Mutational analysis of a nanobody designed against a RelE/ParE family toxin

The target was a RelE/ParE family toxin from a type II toxin-antitoxin system. The site spanned its N-terminal strand and neighbouring helices, and the binder was a 113-residue nanobody. All structures and outcomes described here were model predictions rather than experimental results.

Target sequence: MRTIVFTPDAHDDIDTAHHWYEQRRAGLGATFESAIEAALAQVQRAPERLPLTVEPFRRVAVRRFPHHIYYRFDAQRIVVLLVFRTAQDPAKALGRLSAH

Starting nanobody: QVQLVESGGGLVQPGRSLRLSCAASGYKGRILASAWYRQAPGKQRELVASILFLGTTNYADSVKGRFTISRDNGKNTVYLQMNSLKPEDTAVYYCNVGIEDYWGQGTQVTVSS

The predicted pose of the binder on its target:
């Protein structure tokens, strides 16, 4: 049983996206968070099965939303590094990952 | 800066209940994930229970059916209801609110006759 923890960057990413979606429609932020939870459940089942981005970081798509979750893991934890909007320049994701 | 305050520990007899609380202050936004850990003397810190932001929970096998993790969305507070306490549950209990490397000072739970 691996726990899920978030970096401050990942927490800020989720909070920013949540507020953005709520401004579009009440309740859409909660729907977004549900999709994140489902993606993290997928990671928990087999964190090594998802694509490597840059060692040791992997990513998972958030279904129905234009976001990827970037994470690393060990025997005890899954550490969520970013929740990155896919319309942004991929080089920005790499730059943010290198700070971790 | 995030501050975590665990409370609710104490000395109780076997079979009794305690409710632990973990209050987070200085936390930007909502608590997205939370967990309770415990560390008994001479043992490694172990995960007891965890909860994600929409209520998915996980429990250590040793506490399943006896302990319940929950949270109050309006108070940025996470709880651990501990029923049917056993001497083996004696430990310092720590909360984590889903941010890497942030820990409170813990609350002592002692279960003895």
């Amino acid at each position: 049983m691996r726990t899920i923890v978030f970096t401050p960057d990942a927490h800020d990413d989720i909070d920013t996206a949540h507020h953005w979606y709520e401004q579009r429609r009440a309740g859409l932020g909660a729907t977004f968070e549900s999709a994140i939870e489902a993606a993290l459940a997928q990671v928990q089942r087999a964190p090594e099965r998802l694509p490597l981005t840059v060692e040791p970081f992997r990513r998972v798509a958030v279904r129905r939303f234009p976001h990827h979750i970037y994470y690393r893991f060990d025997a005890q934890r899954i550490v969520v590094l970013l929740v990155f909007r896919t319309a942004q320049d991929p080089a920005k994701a790499l730059g943010r990952l290198s700070a971790h | 800066q995030v501050q975590l305050v665990e409370s609710g520990g104490g000395l109780v007899q076997p079979g009794r209940s305690l409710r632990l609380s973990c209050a987070a202050s200085g936390y930007k936004g909502r608590i997205l994930a939370s967990a309770w850990y415990r560390q008994a003397p001479g043992k490694q810190r172990e995960l007891v229970a965890s909860i994600l932001f929409l209520g998915t929970t996980n429990y250590a096998d040793s506490v399943k059916g006896r302990f319940t993790i929950s949270r109050d969305n309006g108070k940025n507070t996470v709880y651990l209801q501990m029923n049917s306490l056993k001497p083996e549950d004696t430990a310092v209990y720590y909360c984590n609110v889903g941010i890497e490397d942030y820990w409170g000072q813990g609350t002592q739970v002692t279960v003895s006759s």

Residues were numbered sequentially along each chain, without an antibody numbering scheme. Initially, CDR1 lay against the target's Phe6 and His11, CDR2 against its helix bearing Glu33 and Glu37, and CDR3 near its Arg72 and Arg77. Each candidate was made from the best design so far, termed the parent, and compared with it.

1. The first mutation was Leu54Arg in CDR2, where leucine had packed on the target's Ser34 and Glu37 and hydrogen-bonded to Glu37 through its backbone. This candidate was predicted to outperform the starting design in binding, and became the parent. Arginine kept the backbone bond, lay along target Ala30, Glu33 and Glu37, and formed a salt bridge with Glu33. A long, positive side chain probably suited this acidic helix face.

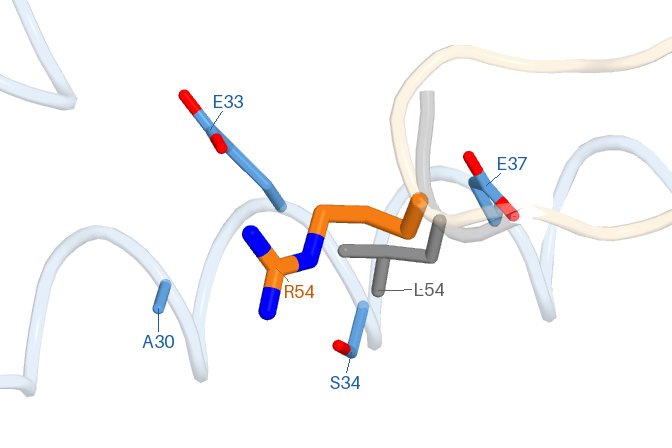
Leu54Arg beside target Ala30, Glu33, Ser34 and Glu37, with the old side chain gray, the new one orange and target residues blue. Throughout, dashed lines are the polar contacts of just the one model drawn; some don't hold up in repeat predictions, and the text doesn't count them.

2. Ala33Tyr/Phe53Arg replaced a CDR1 alanine touching target Phe6 and a CDR2 phenylalanine packed on target Glu33, Ile36 and Glu37. The candidate was predicted to bind about as strongly as the parent, which was retained. Tyr33 packed on target Thr3, Ile4 and Phe6 and hydrogen-bonded to the first two, while Arg53 kept only a backbone bond to Glu37. Gains on the strand may have offset losses on the helix.

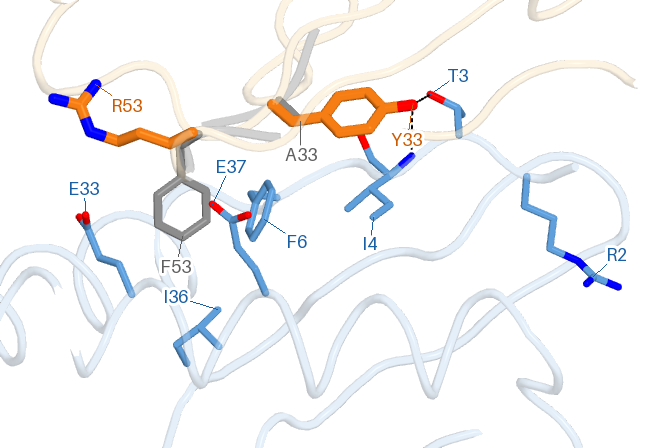
Ala33Tyr/Phe53Arg with target Thr3, Ile4, Phe6, Glu33, Ile36 and Glu37.

3. Ala33Ile/Arg54Leu altered the alanine on target Phe6 and the arginine paired with target Glu33. Applied to the parent, it strongly disfavored predicted binding. No reliable pose emerged, so the contacts offered no explanation and neither mutation could be blamed alone.

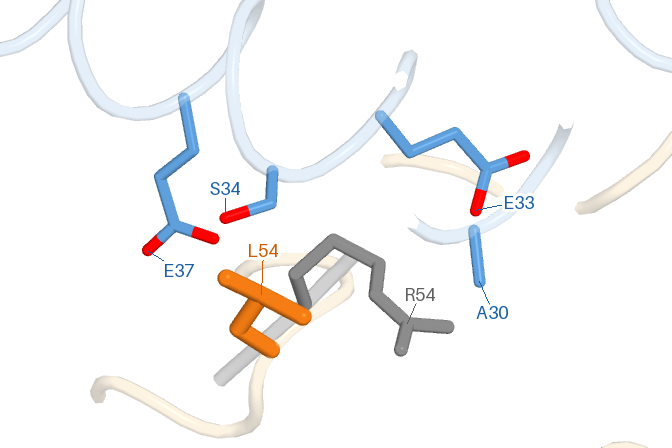
Arg54Leu with target Ala30, Glu33, Ser34 and Glu37.

4. Arg30Lys changed a CDR1 residue that formed salt bridges with target Asp15 and Glu33 and a backbone hydrogen bond to His11. The modelled association was on par with that of the parent, which stayed in place. Lysine kept the His11 bond and the Glu33 bridge, suggesting that the bridge to Asp15 was dispensable while a positive charge remained.

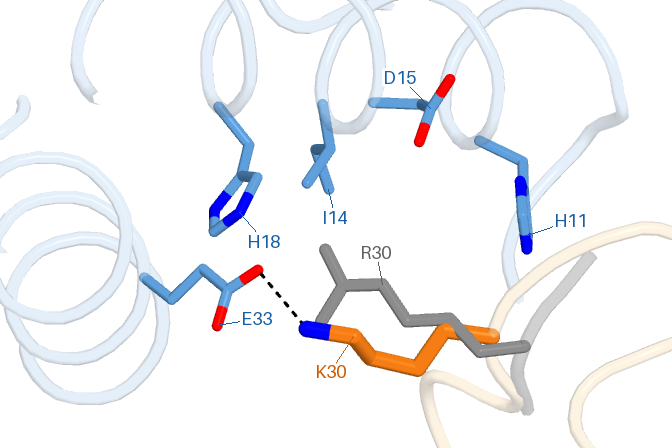
Arg30Lys with target His11, Asp15, His18 and Glu33.

5. Arg30Asn replaced the same arginine between the target's Asp15 and Glu33. This variant was predicted to be a much weaker binder. Asparagine preserved the backbone bond to His11 but neither salt bridge. Set beside the lysine result, this implied that the position needed a long, positively charged side chain.

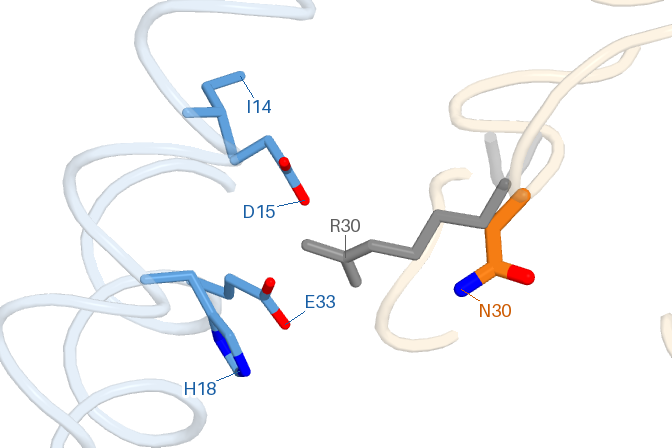
Arg30Asn with target Ile14, Asp15, His18 and Glu33.

6. Ala33Thr/Arg54Lys again changed the residues facing target Phe6 and Glu33. With these mutations introduced, predicted affinity fell. Thr33 retained the Phe6 contact and hydrogen-bonded to the backbone of target Ile4, but Lys54 neither reached Ala30 nor formed the Glu33 bridge. Positive charge alone may have been insufficient at position 54, although the threonine could also have contributed.

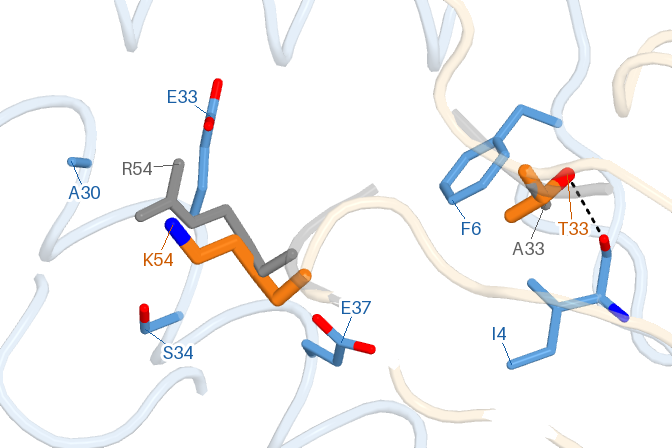
Ala33Thr/Arg54Lys with target Ile4, Phe6, Ala30, Glu33, Ser34 and Glu37.

7. Arg54Leu/Asn58Glu replaced the arginine on the acidic helix and a CDR2 asparagine that touched target Met1 and hydrogen-bonded to Gln44. The candidate underperformed the parent in modelled binding. Leu54 packed only on target Ser34 and Glu37, and Glu58 kept Met1 but lost Gln44. Reversing the first mutation plausibly explained some of the decline.

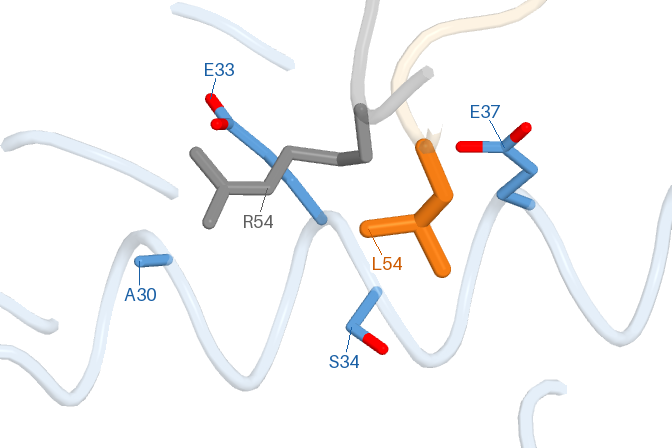
Arg54Leu with target Ala30, Glu33, Ser34 and Glu37.

8. Leu52Phe/Glu100Leu changed a CDR2 leucine packed on target Ile4 and Glu37 and a CDR3 glutamate paired with target Arg72 and Arg77. This candidate was predicted to bind far more weakly, and could not be placed with confidence. Crowding by the ring or loss of the charge pairs might have been responsible, but the two could not be separated.

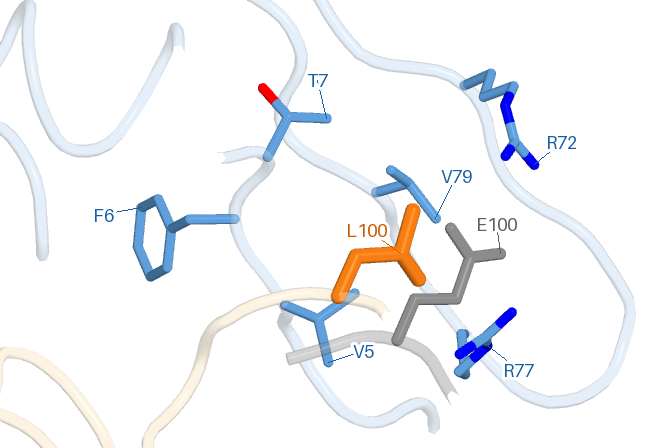
Glu100Leu with target Val5, Phe6, Arg72 and Arg77.

9. Arg54Tyr substituted an aromatic ring for the arginine lying along target Ala30, Glu33 and Glu37. Applied to the parent, it disfavored computed binding. Tyrosine packed on Ala30 and Glu33 and hydrogen-bonded to the latter, but lost Glu37, as did the backbone bonds from binder residues 53 and 56. A neutral ring apparently supported the loop less well against the acidic helix.

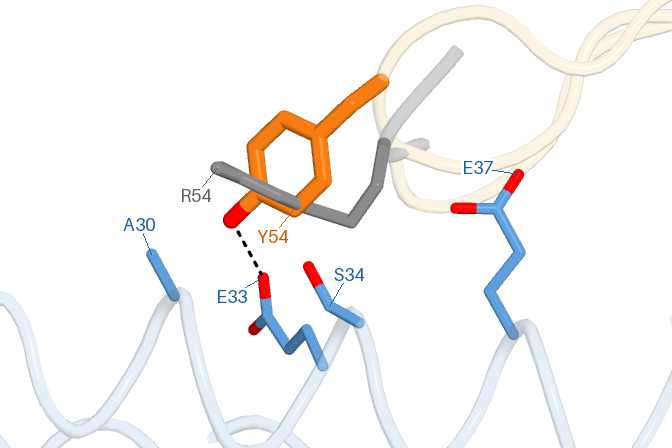
Arg54Tyr with target Ala30, Glu33, Ser34 and Glu37.

10. Ala33Tyr/Ile99Asp replaced the alanine on target Phe6 and a CDR3 isoleucine that only grazed target Val5 and Phe6. The predicted association was favored over the parent's, and both mutations were carried forward. Tyr33 covered target Thr3, Ile4 and Phe6 and hydrogen-bonded to Thr3, whereas Asp99 made no lasting contact. Broader coverage of the strand was a plausible cause, though neither mutation was tested alone.

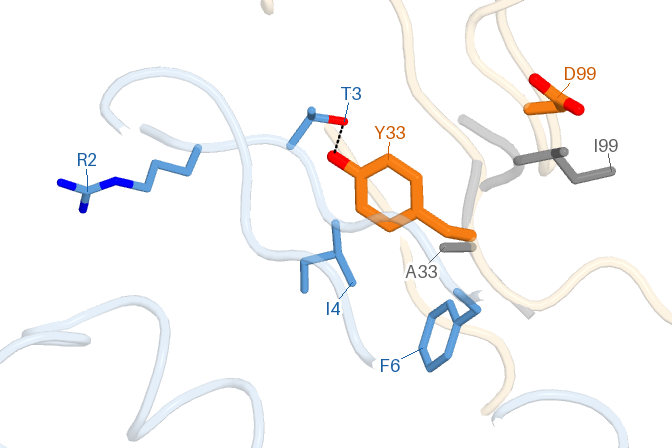
Ala33Tyr/Ile99Asp with target Arg2, Thr3, Ile4 and Phe6.

11. Arg54Leu was next made by itself, where arginine spanned target Ala30, Glu33, Ser34 and Glu37. As a variant of the new parent, it was predicted to be a far weaker binder, with no dependable pose. This isolated the importance of Arg54 and suggested that the previous gains could not compensate for its removal.

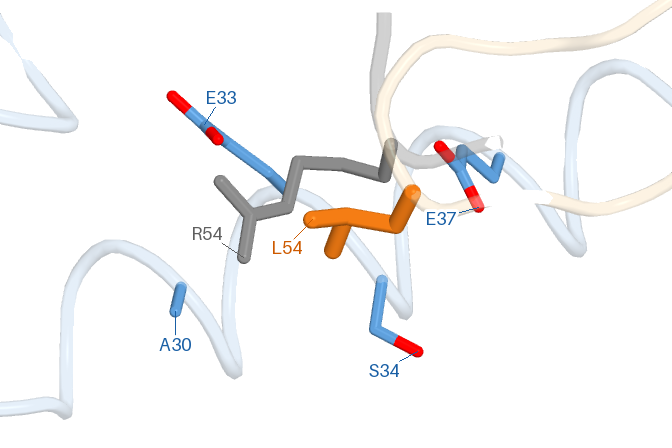
Arg54Leu with target Ala30, Glu33, Ser34 and Glu37.

12. Leu32Met/Gly55Met changed a CDR1 leucine packed on target Phe6 and His11 and a CDR2 glycine whose backbone bonded to target Glu37. Predicted affinity fell sharply, and the model settled on no convincing complex. A side chain at position 55 might have distorted the loop, but no contacts were available to distinguish this from an effect at position 32.

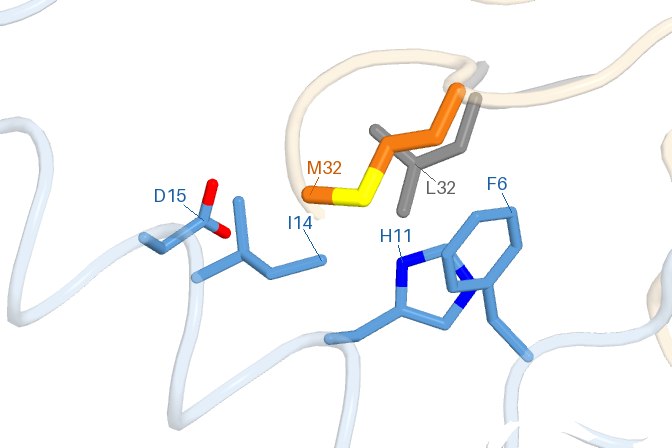
Leu32Met with target Phe6, His11, Ile14 and Asp15.

13. Phe53Arg/Asn58Ala replaced the phenylalanine on target Ile14, Glu33 and Glu37 and the asparagine on target Met1. The candidate was predicted to outperform the parent and succeeded it. Arg53 kept only its backbone bond to Glu37, and Ala58 still touched Met1. The contacts did not explain the gain, since the Tyr33 hydrogen bond to target Thr3 and the Arg54 bridge to target Glu33 both disappeared. Added positive charge near the acidic helix may have helped.

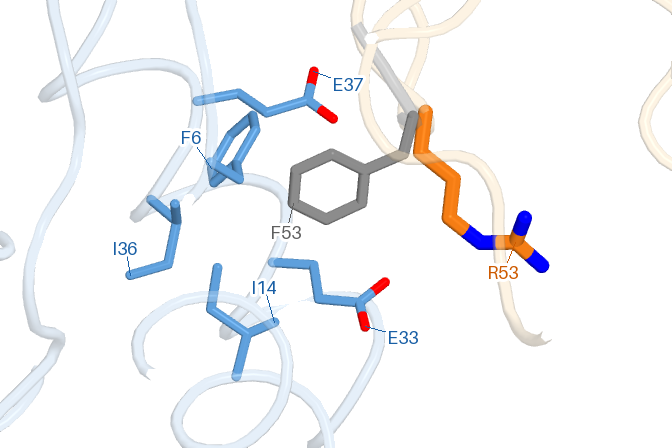
Phe53Arg with target Phe6, Ile14, Glu33, Ile36 and Glu37.

14. Tyr27Trp/Arg54Pro altered a CDR1 tyrosine in marginal contact with target His11 and the arginine lying along the target helix. This candidate was expected to bind much more weakly. The pose shifted: Trp27 packed on His11, Pro54 had no persistent contact, and the binder's Arg30 lost target Asp15. Proline, lacking both an amide hydrogen and arginine's reach, probably disrupted the CDR2 attachment, although it was not tested alone.

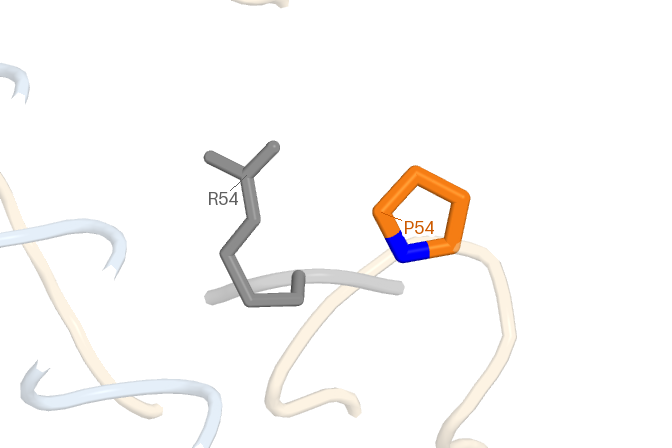
Arg54Pro, with the old binder laid onto the new pose and no target residue near enough to be drawn.

15. Arg30Asn/Tyr33Phe changed the arginine bridging target Asp15 and Glu33 and the tyrosine covering target Thr3, Ile4 and Phe6. The pair strongly disfavored predicted binding. Asn30 scarcely reached His11, and Phe33 lost Phe6. The binder's Arg53 took over both salt bridges without rescuing the design. Because Arg30Asn had already been damaging alone, little could be concluded about the tyrosine hydroxyl.

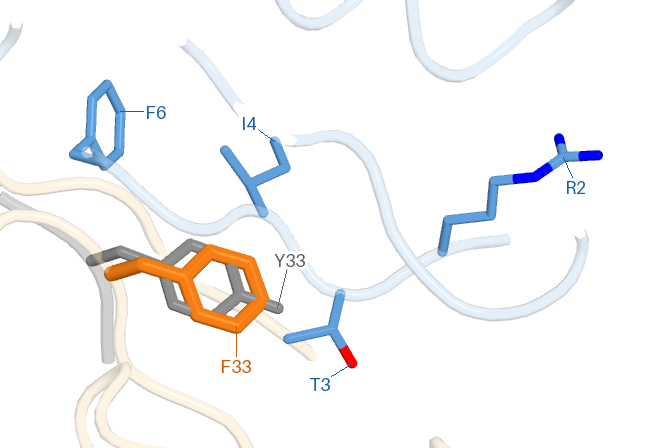
Tyr33Phe with target Arg2, Thr3, Ile4 and Phe6.

16. Ala58Thr enlarged the residue resting on target Met1. The modelled association was disfavored relative to the parent's. Threonine kept Met1 and gained a hydrogen bond to target Gln44, but the binder's Gly55 lost its backbone bond to Glu37. The branched side chain may have displaced the loop, exchanging a central bond for a peripheral one.

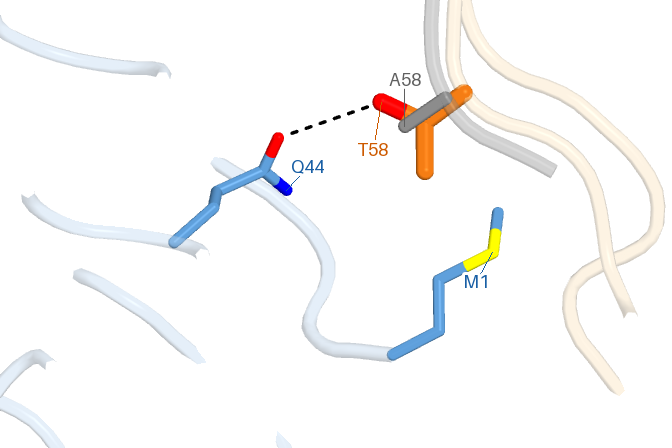
Ala58Thr with target Met1 and Gln44.

17. Arg54Lys/Glu100Lys replaced the arginine along the acidic helix and the glutamate paired with target Arg77. This variant was predicted to be a far weaker binder and yielded no trustworthy pose. Lys100 might have been repelled by Arg77, but Lys54 had also appeared in an earlier weakened candidate, leaving the cause unresolved.

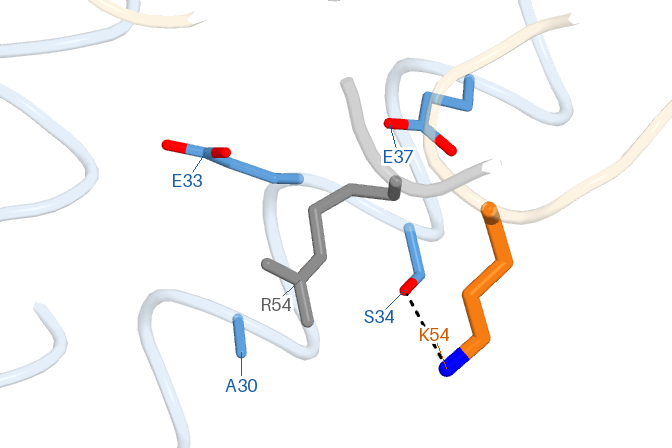
Arg54Lys with target Ala30, Glu33, Ser34 and Glu37.

The best design overall was candidate 13, carrying Ala33Tyr/Phe53Arg/Leu54Arg/Asn58Ala/Ile99Asp. It was predicted to bind far better than the starting nanobody, and its interface was modelled with confidence.

Final nanobody: QVQLVESGGGLVQPGRSLRLSCAASGYKGRILYSAWYRQAPGKQRELVASILRRGTTAYADSVKGRFTISRDNGKNTVYLQMNSLKPEDTAVYYCNVGDEDYWGQGTQVTVSS

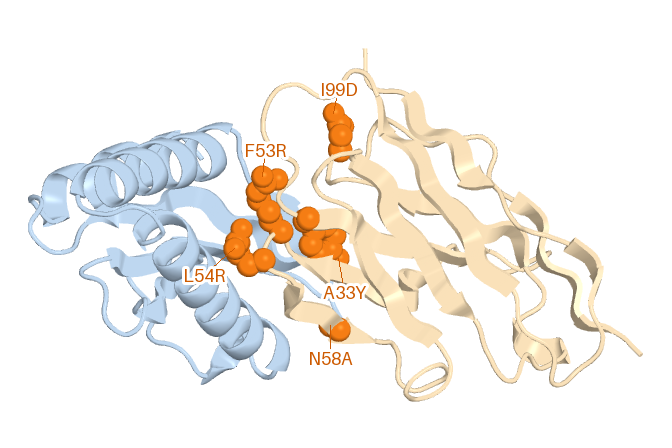
The final complex, with the target pale blue, the binder pale orange and side chains differing from the start as orange spheres.

Overall, the predictions favored long, positive side chains facing the target's acidic residues. Binder position 30 accepted arginine or lysine near Asp15 and Glu33, while position 54 preferred arginine, whose fit along the helix seemed to matter even without a salt bridge. Binder residues 53 to 56 held target Glu37 through backbone hydrogen bonds, assisted by the Thr56 side chain. Leu32, Tyr33 and Leu52 supplied hydrophobic packing around target Phe6, framework Tyr37 and Leu47 met the target's N-terminal residues, and Glu100 supplied a negative partner for target Arg77. At position 58, the small alanine was preferred to threonine. Tyr33, Arg53 and Asp99 were favored only in combinations, so their separate contributions remained uncertain.

The predictions argued most clearly against a short, neutral residue at position 30 and against leucine or tyrosine at position 54. Less certainly, because other mutations accompanied them, they also disfavored lysine or proline at 54, added bulk at 52 or 55, and removal of the negative charge at 100.